Researcher: A helix glutamate, held by a pair of binder arginines, marks this site on a TfoX N-terminal domain-containing protein from Actinomycetes.

Target: MTARVAPDPAQAELLDRLRSALEDRHPREVRMFGGISFMIDGRMIAAARRHGELLLRIDPANSERLLGEPFAQPARMGPSRTMERSWIAVNPEGLTGQRLIEWLAQALSFHAAQASLREQHSPVEQ

Starting antibody Fv: VH: EVQLVESGGGLVQPKGSLKLSCAASGFTFSYNSMNWVRQAPGKGLEWVARIRAEVKSYVTYYADSVKDRFTISRDDSQSMLYLQMNNLKTEDTAMYYCVRMGWEYWGQGTSVTVSS VL: DIQMTQSPASLSASVGETVTITCRASGNIKNVLAWFQQKQGKSPQLLVYNGNTLEDGVPSRFSGSGSGTQYSLKINSLQPEDFGSYYCQHNYQFPWTFGGGTKLEIK

Modelled complex:
């Protein structure tokens, strides 16, 4: 009998915060990108990774500015692969207080812009 | 382990008041919207009230059946959810459950009987 | 307000049978629907959320399906521990209403 992997306490805390912040958007939770991803209208907004790391999908035009924030870094898929510019990872130290909400606003703004472009017949970002 | 423990139920006369409590543990209470759900004897489930987390400015919602008579509140520092029930009616007789957002964790319930 | 109409109100079935319980919403709830099981004297337990996603630890003989306004809970190979009451609930928008319930009795 295989023992279940115990929940990561920092990941569980971040999940709770994301669920509360996104409650009205009715996200679907899917295991992907090394964590639990929150999908809205079939597109990923954010994920809670192990050790409480937040993965975000943001407007790549803002990538350089956002990577200048403390505890933010280019997102990685495993130890050796960097994801595209749309993806930023933020350590738990960068998510205290209102900072989680500020980061989610970047992801939700990008998501809204992509939804507008899809209504014009062509989604342009992923 | 997530636990929700309700208390404060009992027998009360019509037009009386009662305050229910729910003690939460095993998760960060302040990050979670919370609900009260009730079930009259032999009847189905009825959602009663919801209070949002701080990120949503603690906005409250009430079922029409209890609006203006019941008040949901929370104390995040003590991980407590409350339901103040005023002007009670016999149709408020029910088991009252504390329920976390996501609906996977329910307390055991506290019984309220409104009877002359 | 979105109302949930659940059917049947009661159901008798034998161990090993397959049963289906349905819920109809008075408006589109976009799969934001949960199913609960309640055994007598116990708190409700979440079985399915988002229309078709099984909660961890729920046996695979349970399945949810549907879209829009029509949703179903299916129980394959009914076991003695499955009897009790079942409720649907939408979580789409205020107010968050439950269906009237289905009492499942084992013959």
């Amino acid at each position: 009998m295989t023992a279940r992997v115990a929940p990561d306490p920092a990941q569980a805390e971040l999940l709770d915060r994301l669920r509360s912040a996104l409650e009205d958007r009715h996200p679907r939770e899917v295991r992907m990108f090394g964590g639990i991803s929150f999908m809205i209208d079939g597109r990923m907004i954010a994920a809670a990774r192990r050790h409480g790391e937040l993965l975000l999908r943001i407007d790549p035009a803002n990538s350089e500015r956002l990577l200048g924030e403390p505890f933010a870094q280019p997102a990685r898929m495993g130890p050796s692969r960097t994801m595209e510019r749309s993806w930023i990872a933020v350590n738990p130290e960068g998510l205290t207080g209102q900072r989680l909400i500020e980061w989610l606003a970047q992801a939700l703004s990008f998501h809204a812009a992509q939804a507008s472009l899809r209504e014009q017949h062509s989604p342009v970002e992923q | 382990e997530v636990q929700l423990v309700e208390s404060g139920g009992g027998l009360v006369q019509p037009k009386g008041s009662l305050k229910l409590s729910c003690a939460a543990s095993g998760f960060t209470f302040s990050y979670n919207s919370m609900n009260w759900v009730r079930q009259a004897p032999g009847k189905g489930l009825e959602w009663v009230a919801r209070i949002r987390a701080e990120v949503k400015s603690y906005v409250t919602y009430y079922a029409d059946s209890v609006k203006d008579r019941f008040t949901i509140s929370r104390d995040d520092s003590q991980s407590m959810l409350y339901l103040q029930m005023n002007n009670l009616k016999t149709e408020d007789t029910a088991m009252y459950y504390c329920v976390r957002m996501g609906w996977e964790y329910w307390g055991q319930g506290t019984s309220v009987t409104v009877s002359s | 307000d979105i109302q949930m109409t659940q059917s049947p109100a009661s159901l008798s079935a034998s161990v090993g049978e397959t049963v289906t319980i349905t819920c109809r919403a008075s408006g589109n709830i976009k799969n934001v629907l949960a199913w609960f099981q309640q055994k007598q004297g116990k708190s409700p337990q979440l079985l399915v959320y988002n229309g078709n996603t099984l909660e961890d630890g729920v046996p695979s003989r349970f399945s949810g399906s549907g879209s829009g306004t029509q949703y179903s809970l299916k129980i394959n190979s009914l076991q003695p521990e499955d009897f009790g009451s079942y409720y649907c609930q939408h979580n789409y928008q205020f107010p968050w209403t439950f269906g009237g319930g289905t009492k499942l009795e084992i013959k």

Modeller: That is Glu23. Binder residues carry H: or L:, target residues have no prefix, and numbering is sequential along each chain. Every structure and binding outcome here is computed, not measured.

Researcher: What would you anticipate from H:asparagine 32 to aspartate?

Modeller: A large predicted decline. H:Asn32 has no steady contact, yet the variant has no reliable pose. Repulsion from nearby Asp16 is a possible cause.

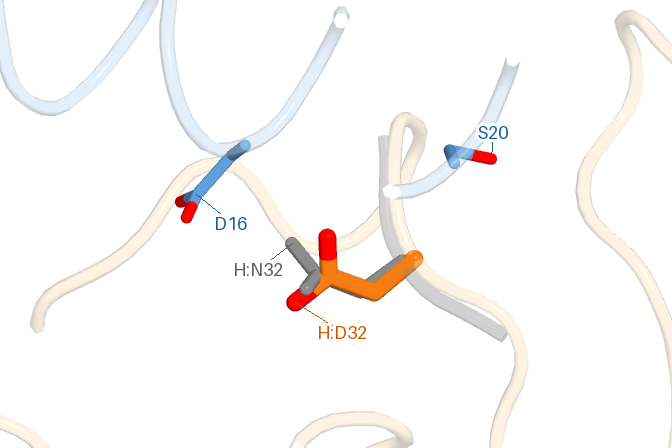
H:asparagine 32 to aspartate overlaid on the earlier pose near Asp16 and Ser20, with the old side chain gray, the new orange and target residues blue. In every panel, a dashed line is a polar contact in that particular model; the discussion ignores those that don't recur across predictions.

Researcher: Can H:arginine 52 to asparagine, with L:tyrosine 92 to threonine, out-bind the running best?

Modeller: No, it is predicted to fall far short, with no dependable pose. H:Arg52 forms salt bridges with Glu23 and Asp24, while L:Tyr92 rests against His26 and makes a backbone hydrogen bond there. Both replacements are shorter, and either could be responsible.

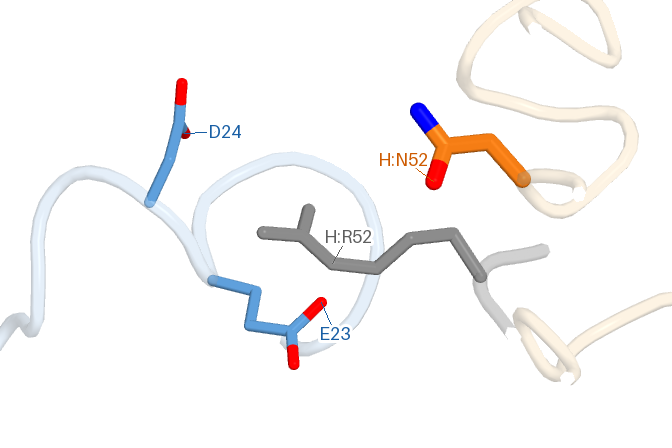
H:arginine 52 to asparagine, beside Glu23 and Asp24.

Researcher: Would L:asparagine 31 to glutamate leave binding unaffected?

Modeller: No, predicted binding rises, and this becomes the running best. Both side chains, in CDR-L1, only graze Arg28, so contacts don't explain the gain, though opposite charges may help.

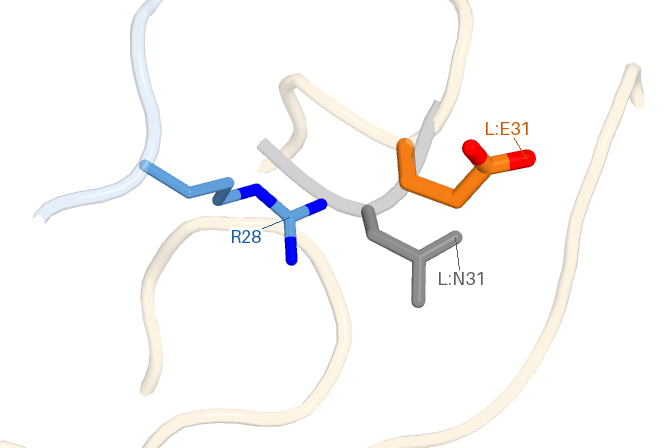
L:asparagine 31 to glutamate, beside Arg28.

Researcher: What do you expect from H:valine 55 to tyrosine?

Modeller: A decline in modelled binding. H:Val55, in CDR-H2, nestles against Ser20, Ala21 and Ile101. Tyrosine hydrogen-bonds to the Ala21 backbone but gives up Ser20, and H:Lys56 loses its hold on Ala21. The ring may crowd its neighbour.

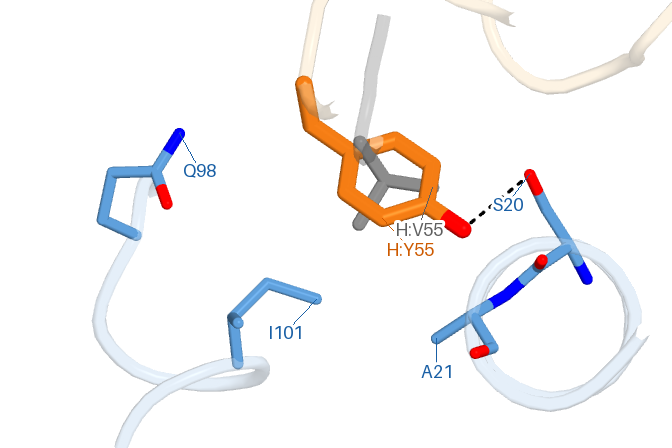
H:valine 55 to tyrosine, among Ser20, Ala21, Gln98 and Ile101.

Researcher: Can L:asparagine 50 to tryptophan beat the running best?

Modeller: No, the prediction is a tie, so asparagine stays. This CDR-L2 position lies against Arg28. Tryptophan also reaches His26, and H:Glu104 gains a salt bridge with Arg4, without net benefit.

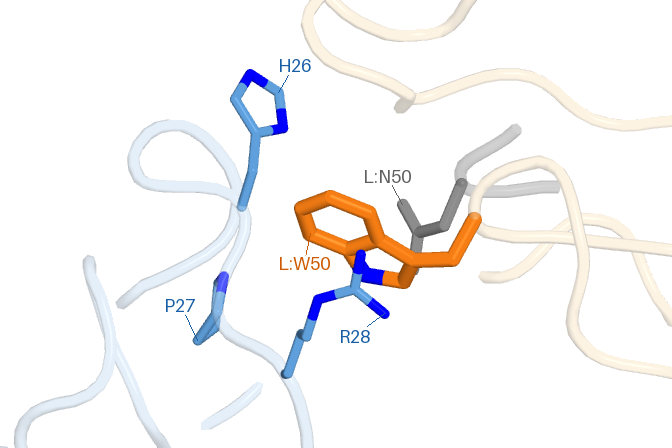
L:asparagine 50 to tryptophan, beside His26, Pro27 and Arg28.

Researcher: Is it true that H:methionine 101 to glutamate makes no difference?

Modeller: No, predicted binding drops sharply, and no pose is trustworthy. H:Met101, in CDR-H3, lies against Arg19, Ser20 and Glu23. A negative charge probably sits badly between Asp16 and Glu23.

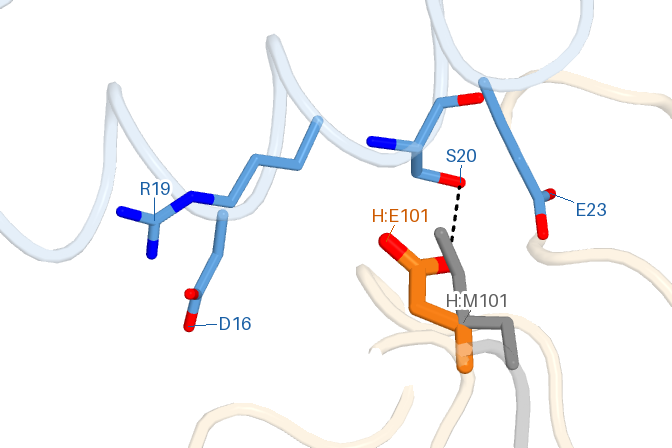
H:methionine 101 to glutamate, near Asp16, Arg19, Ser20 and Glu23.

Researcher: What would you anticipate from H:serine 33 to lysine?

Modeller: A predicted decline. Serine's hydrogen bond to Glu23 becomes a salt bridge, but H:Arg50 loses its own bridge to that residue. H:Arg100 and H:Met101 gain contacts with Asp16, yet lysine seems to compete for an acid already well paired.

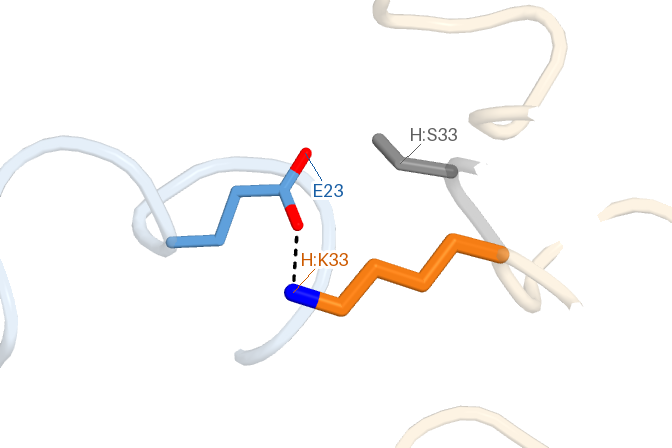
H:serine 33 to lysine, beside Glu23.

Researcher: Can H:tyrosine 31 to phenylalanine, with H:arginine 52 to tyrosine, out-bind the running best?

Modeller: No, it falls far short in the prediction, without a credible pose. H:Tyr31 lies along Glu13, Asp16 and Arg17, hydrogen-bonding to Glu13. The edits remove both its hydroxyl and the charge that pairs with Glu23 and Asp24, so their effects can't be separated.

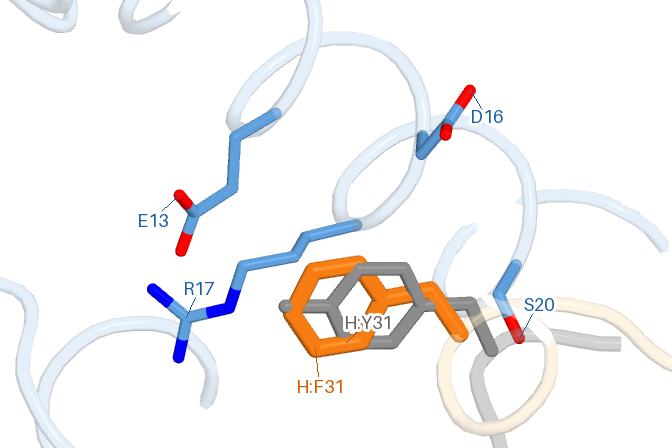
H:tyrosine 31 to phenylalanine, near Glu13, Asp16, Arg17 and Ser20.

Researcher: Would L:asparagine 50 to isoleucine leave binding unchanged?

Modeller: No, binding is expected to drop. Both residues lie against Arg28, so the contacts offer no explanation. Tryptophan is tolerated here, so branching is a likelier problem than hydrophobicity.

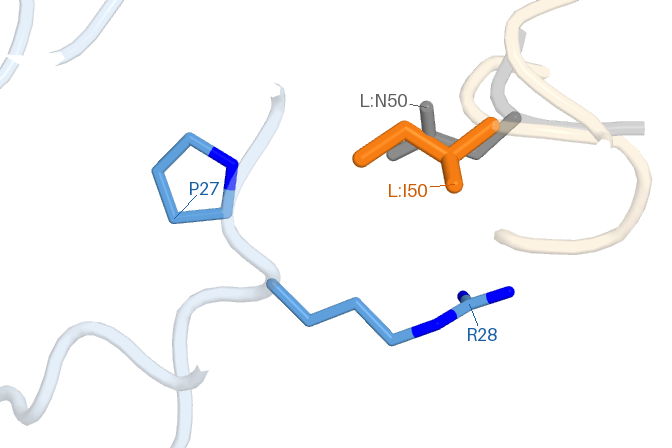
L:asparagine 50 to isoleucine, beside Pro27 and Arg28.

Researcher: What do you expect from H:tyrosine 31 to aspartate, with L:valine 32 to threonine?

Modeller: Essentially no predicted change, and neither is kept. Aspartate retains a backbone hydrogen bond with Ser20 but loses the bond to Glu13 and puts like charge near Glu13 and Asp16. Threonine touches His26 as valine does. H:Lys56 loses its hydrogen bond to Ala21, while new links from H:Arg50 to Asp24 and H:Arg52 to the Ser20 backbone may compensate.

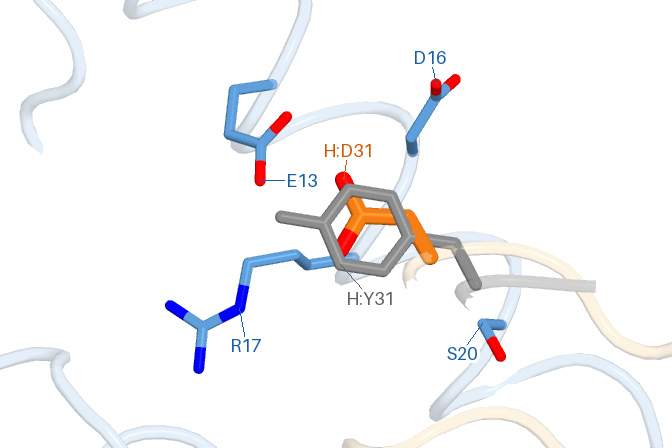
H:tyrosine 31 to aspartate, near Glu13, Asp16, Arg17 and Ser20.

Researcher: Can H:arginine 52 to histidine, with H:lysine 56 to tryptophan, beat the running best?

Modeller: No, it is predicted to be far weaker, and its pose is uncertain. Both original residues bridge to Asp24, with arginine also holding Glu23 and lysine Ala21. Removing two positive charges probably leaves those acids poorly paired.

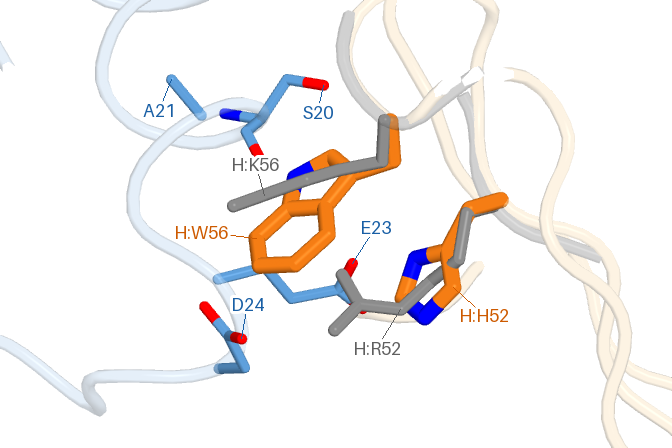
H:arginine 52 to histidine and H:lysine 56 to tryptophan, overlaid on the earlier pose near Ser20, Ala21, Glu23 and Asp24.

Researcher: Is it true that H:methionine 101 to glutamine leaves binding unaffected?

Modeller: No, modelled binding rises, giving a new running best. Glutamine keeps Ser20 and trades Arg19 and Glu23 for a hydrogen bond to the Asp16 backbone. H:Asn32 and H:Arg100 also engage Asp16, though H:Tyr31 and H:Val55 shed some contacts. Unlike glutamate, the amide is neutral and donates hydrogen bonds, which plausibly suits this spot.

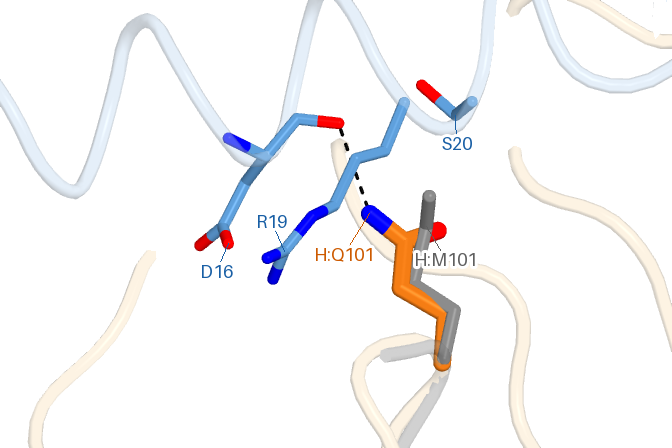
H:methionine 101 to glutamine near Asp16, Arg19 and Ser20, with the old binder overlaid on the new pose.

Researcher: What would you anticipate from H:serine 33 to glycine, with L:tyrosine 49 to alanine?

Modeller: Essentially no change in predicted binding, so neither is carried forward. Serine now only brushes Ser20 and Glu23, and glycine just Ser20. Framework L:Tyr49 gives up Glu29 and L:Asn50 leaves Arg28, perhaps offset by a new hydrogen bond from H:Gln101 to Ser20.

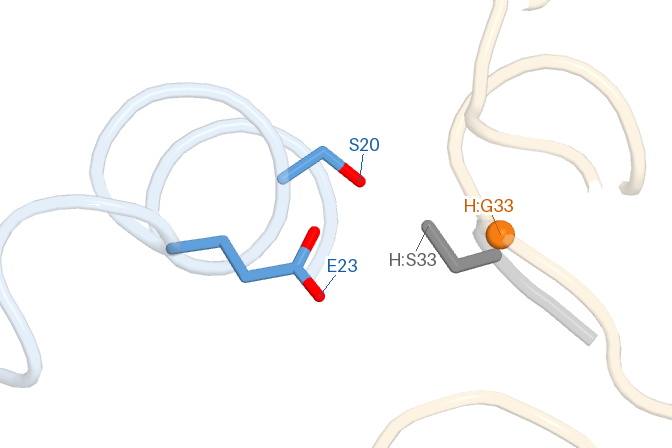
H:serine 33 to glycine, near Ser20 and Glu23.

Researcher: Can H:arginine 100 to methionine, with H:glutamine 101 to aspartate, out-bind the running best?

Modeller: No, the prediction puts it far behind, with no convincing pose. Both original residues hold Asp16, by a salt bridge and a hydrogen bond to its backbone. Removing a positive charge while adding an acid probably turns attraction into repulsion.

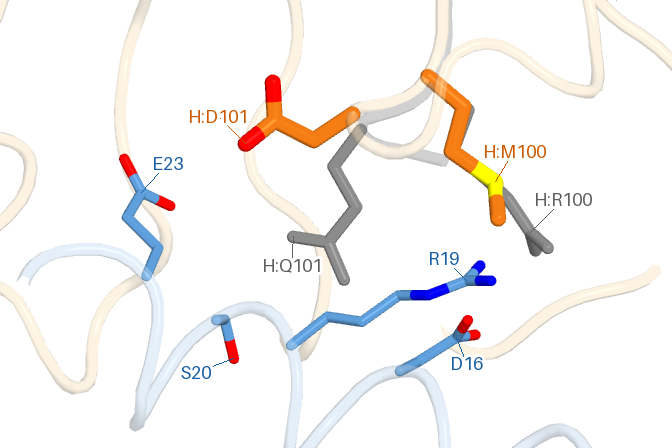
H:arginine 100 to methionine and H:glutamine 101 to aspartate, overlaid on the earlier pose near Asp16, Arg19, Ser20 and Glu23.

Researcher: Would H:glycine 102 to arginine, with L:asparagine 50 to serine, leave binding unaffected?

Modeller: No, predicted binding rises, and both edits join the running best. Glycine hardly reaches Arg19, whereas arginine lies against it despite their like charges. Serine preserves asparagine's packing and backbone hydrogen bond with Arg28, and H:Thr28 gains a hydrogen bond to Glu13. Neither edit can be credited alone.

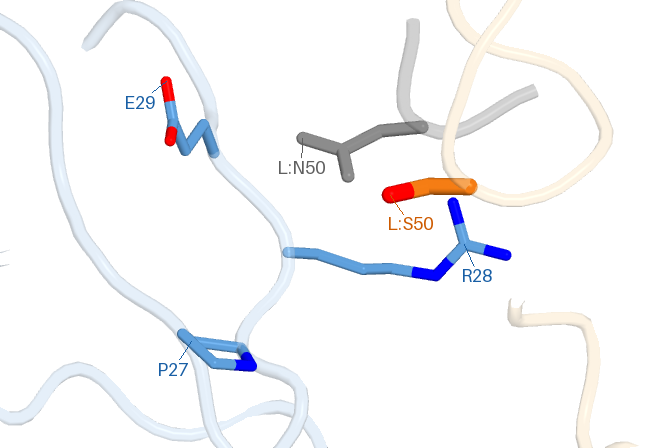
L:asparagine 50 to serine, beside Pro27, Arg28 and Glu29.

Researcher: Which design is best overall?

Modeller: The one carrying L:Glu31, L:Ser50, H:Gln101 and H:Arg102. It is predicted to bind far better than the start, with a confidently modelled interface.

Its sequence: VH: EVQLVESGGGLVQPKGSLKLSCAASGFTFSYNSMNWVRQAPGKGLEWVARIRAEVKSYVTYYADSVKDRFTISRDDSQSMLYLQMNNLKTEDTAMYYCVRQRWEYWGQGTSVTVSS VL: DIQMTQSPASLSASVGETVTITCRASGNIKEVLAWFQQKQGKSPQLLVYSGNTLEDGVPSRFSGSGSGTQYSLKINSLQPEDFGSYYCQHNYQFPWTFGGGTKLEIK

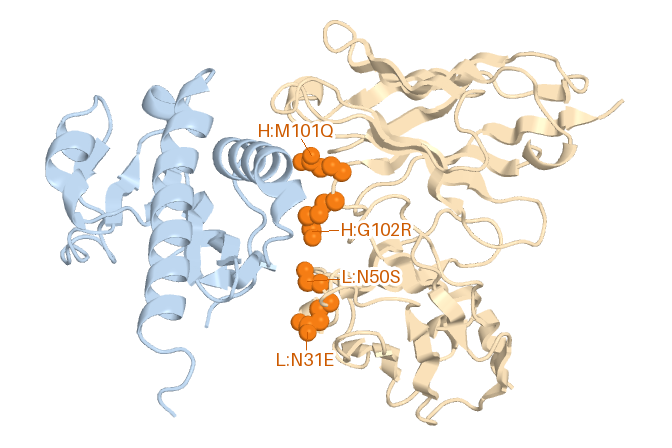
The final complex, target pale blue and binder pale orange, with side chains that differ from the start as orange spheres.

Researcher: What does this target want from a binder?

Modeller: The predictions favor positive charges and hydrogen-bond donors along its acidic helix. H:Arg50, H:Arg52 and H:Lys56 pair with Glu23 and Asp24. Every variant replacing H:Arg52 fares far worse, although each has a second edit. Asp16 takes H:Arg100 and the neutral amides H:Asn32 and H:Gln101, while compact H:Val55 fits against Ser20 and Ile101.

The light chain covers the neighbouring loop and strand. L:Val32 and L:Tyr92 meet His26, L:Glu31 and L:Ser50 hold Arg28, and L:Asp56 bridges to Arg31, so acids appear welcome on this side.

The predictions argue against acids at H:32 or H:101, lysine at H:33, tyrosine at H:55 and isoleucine at L:50. They favor new contacts that leave the existing charge pairs intact.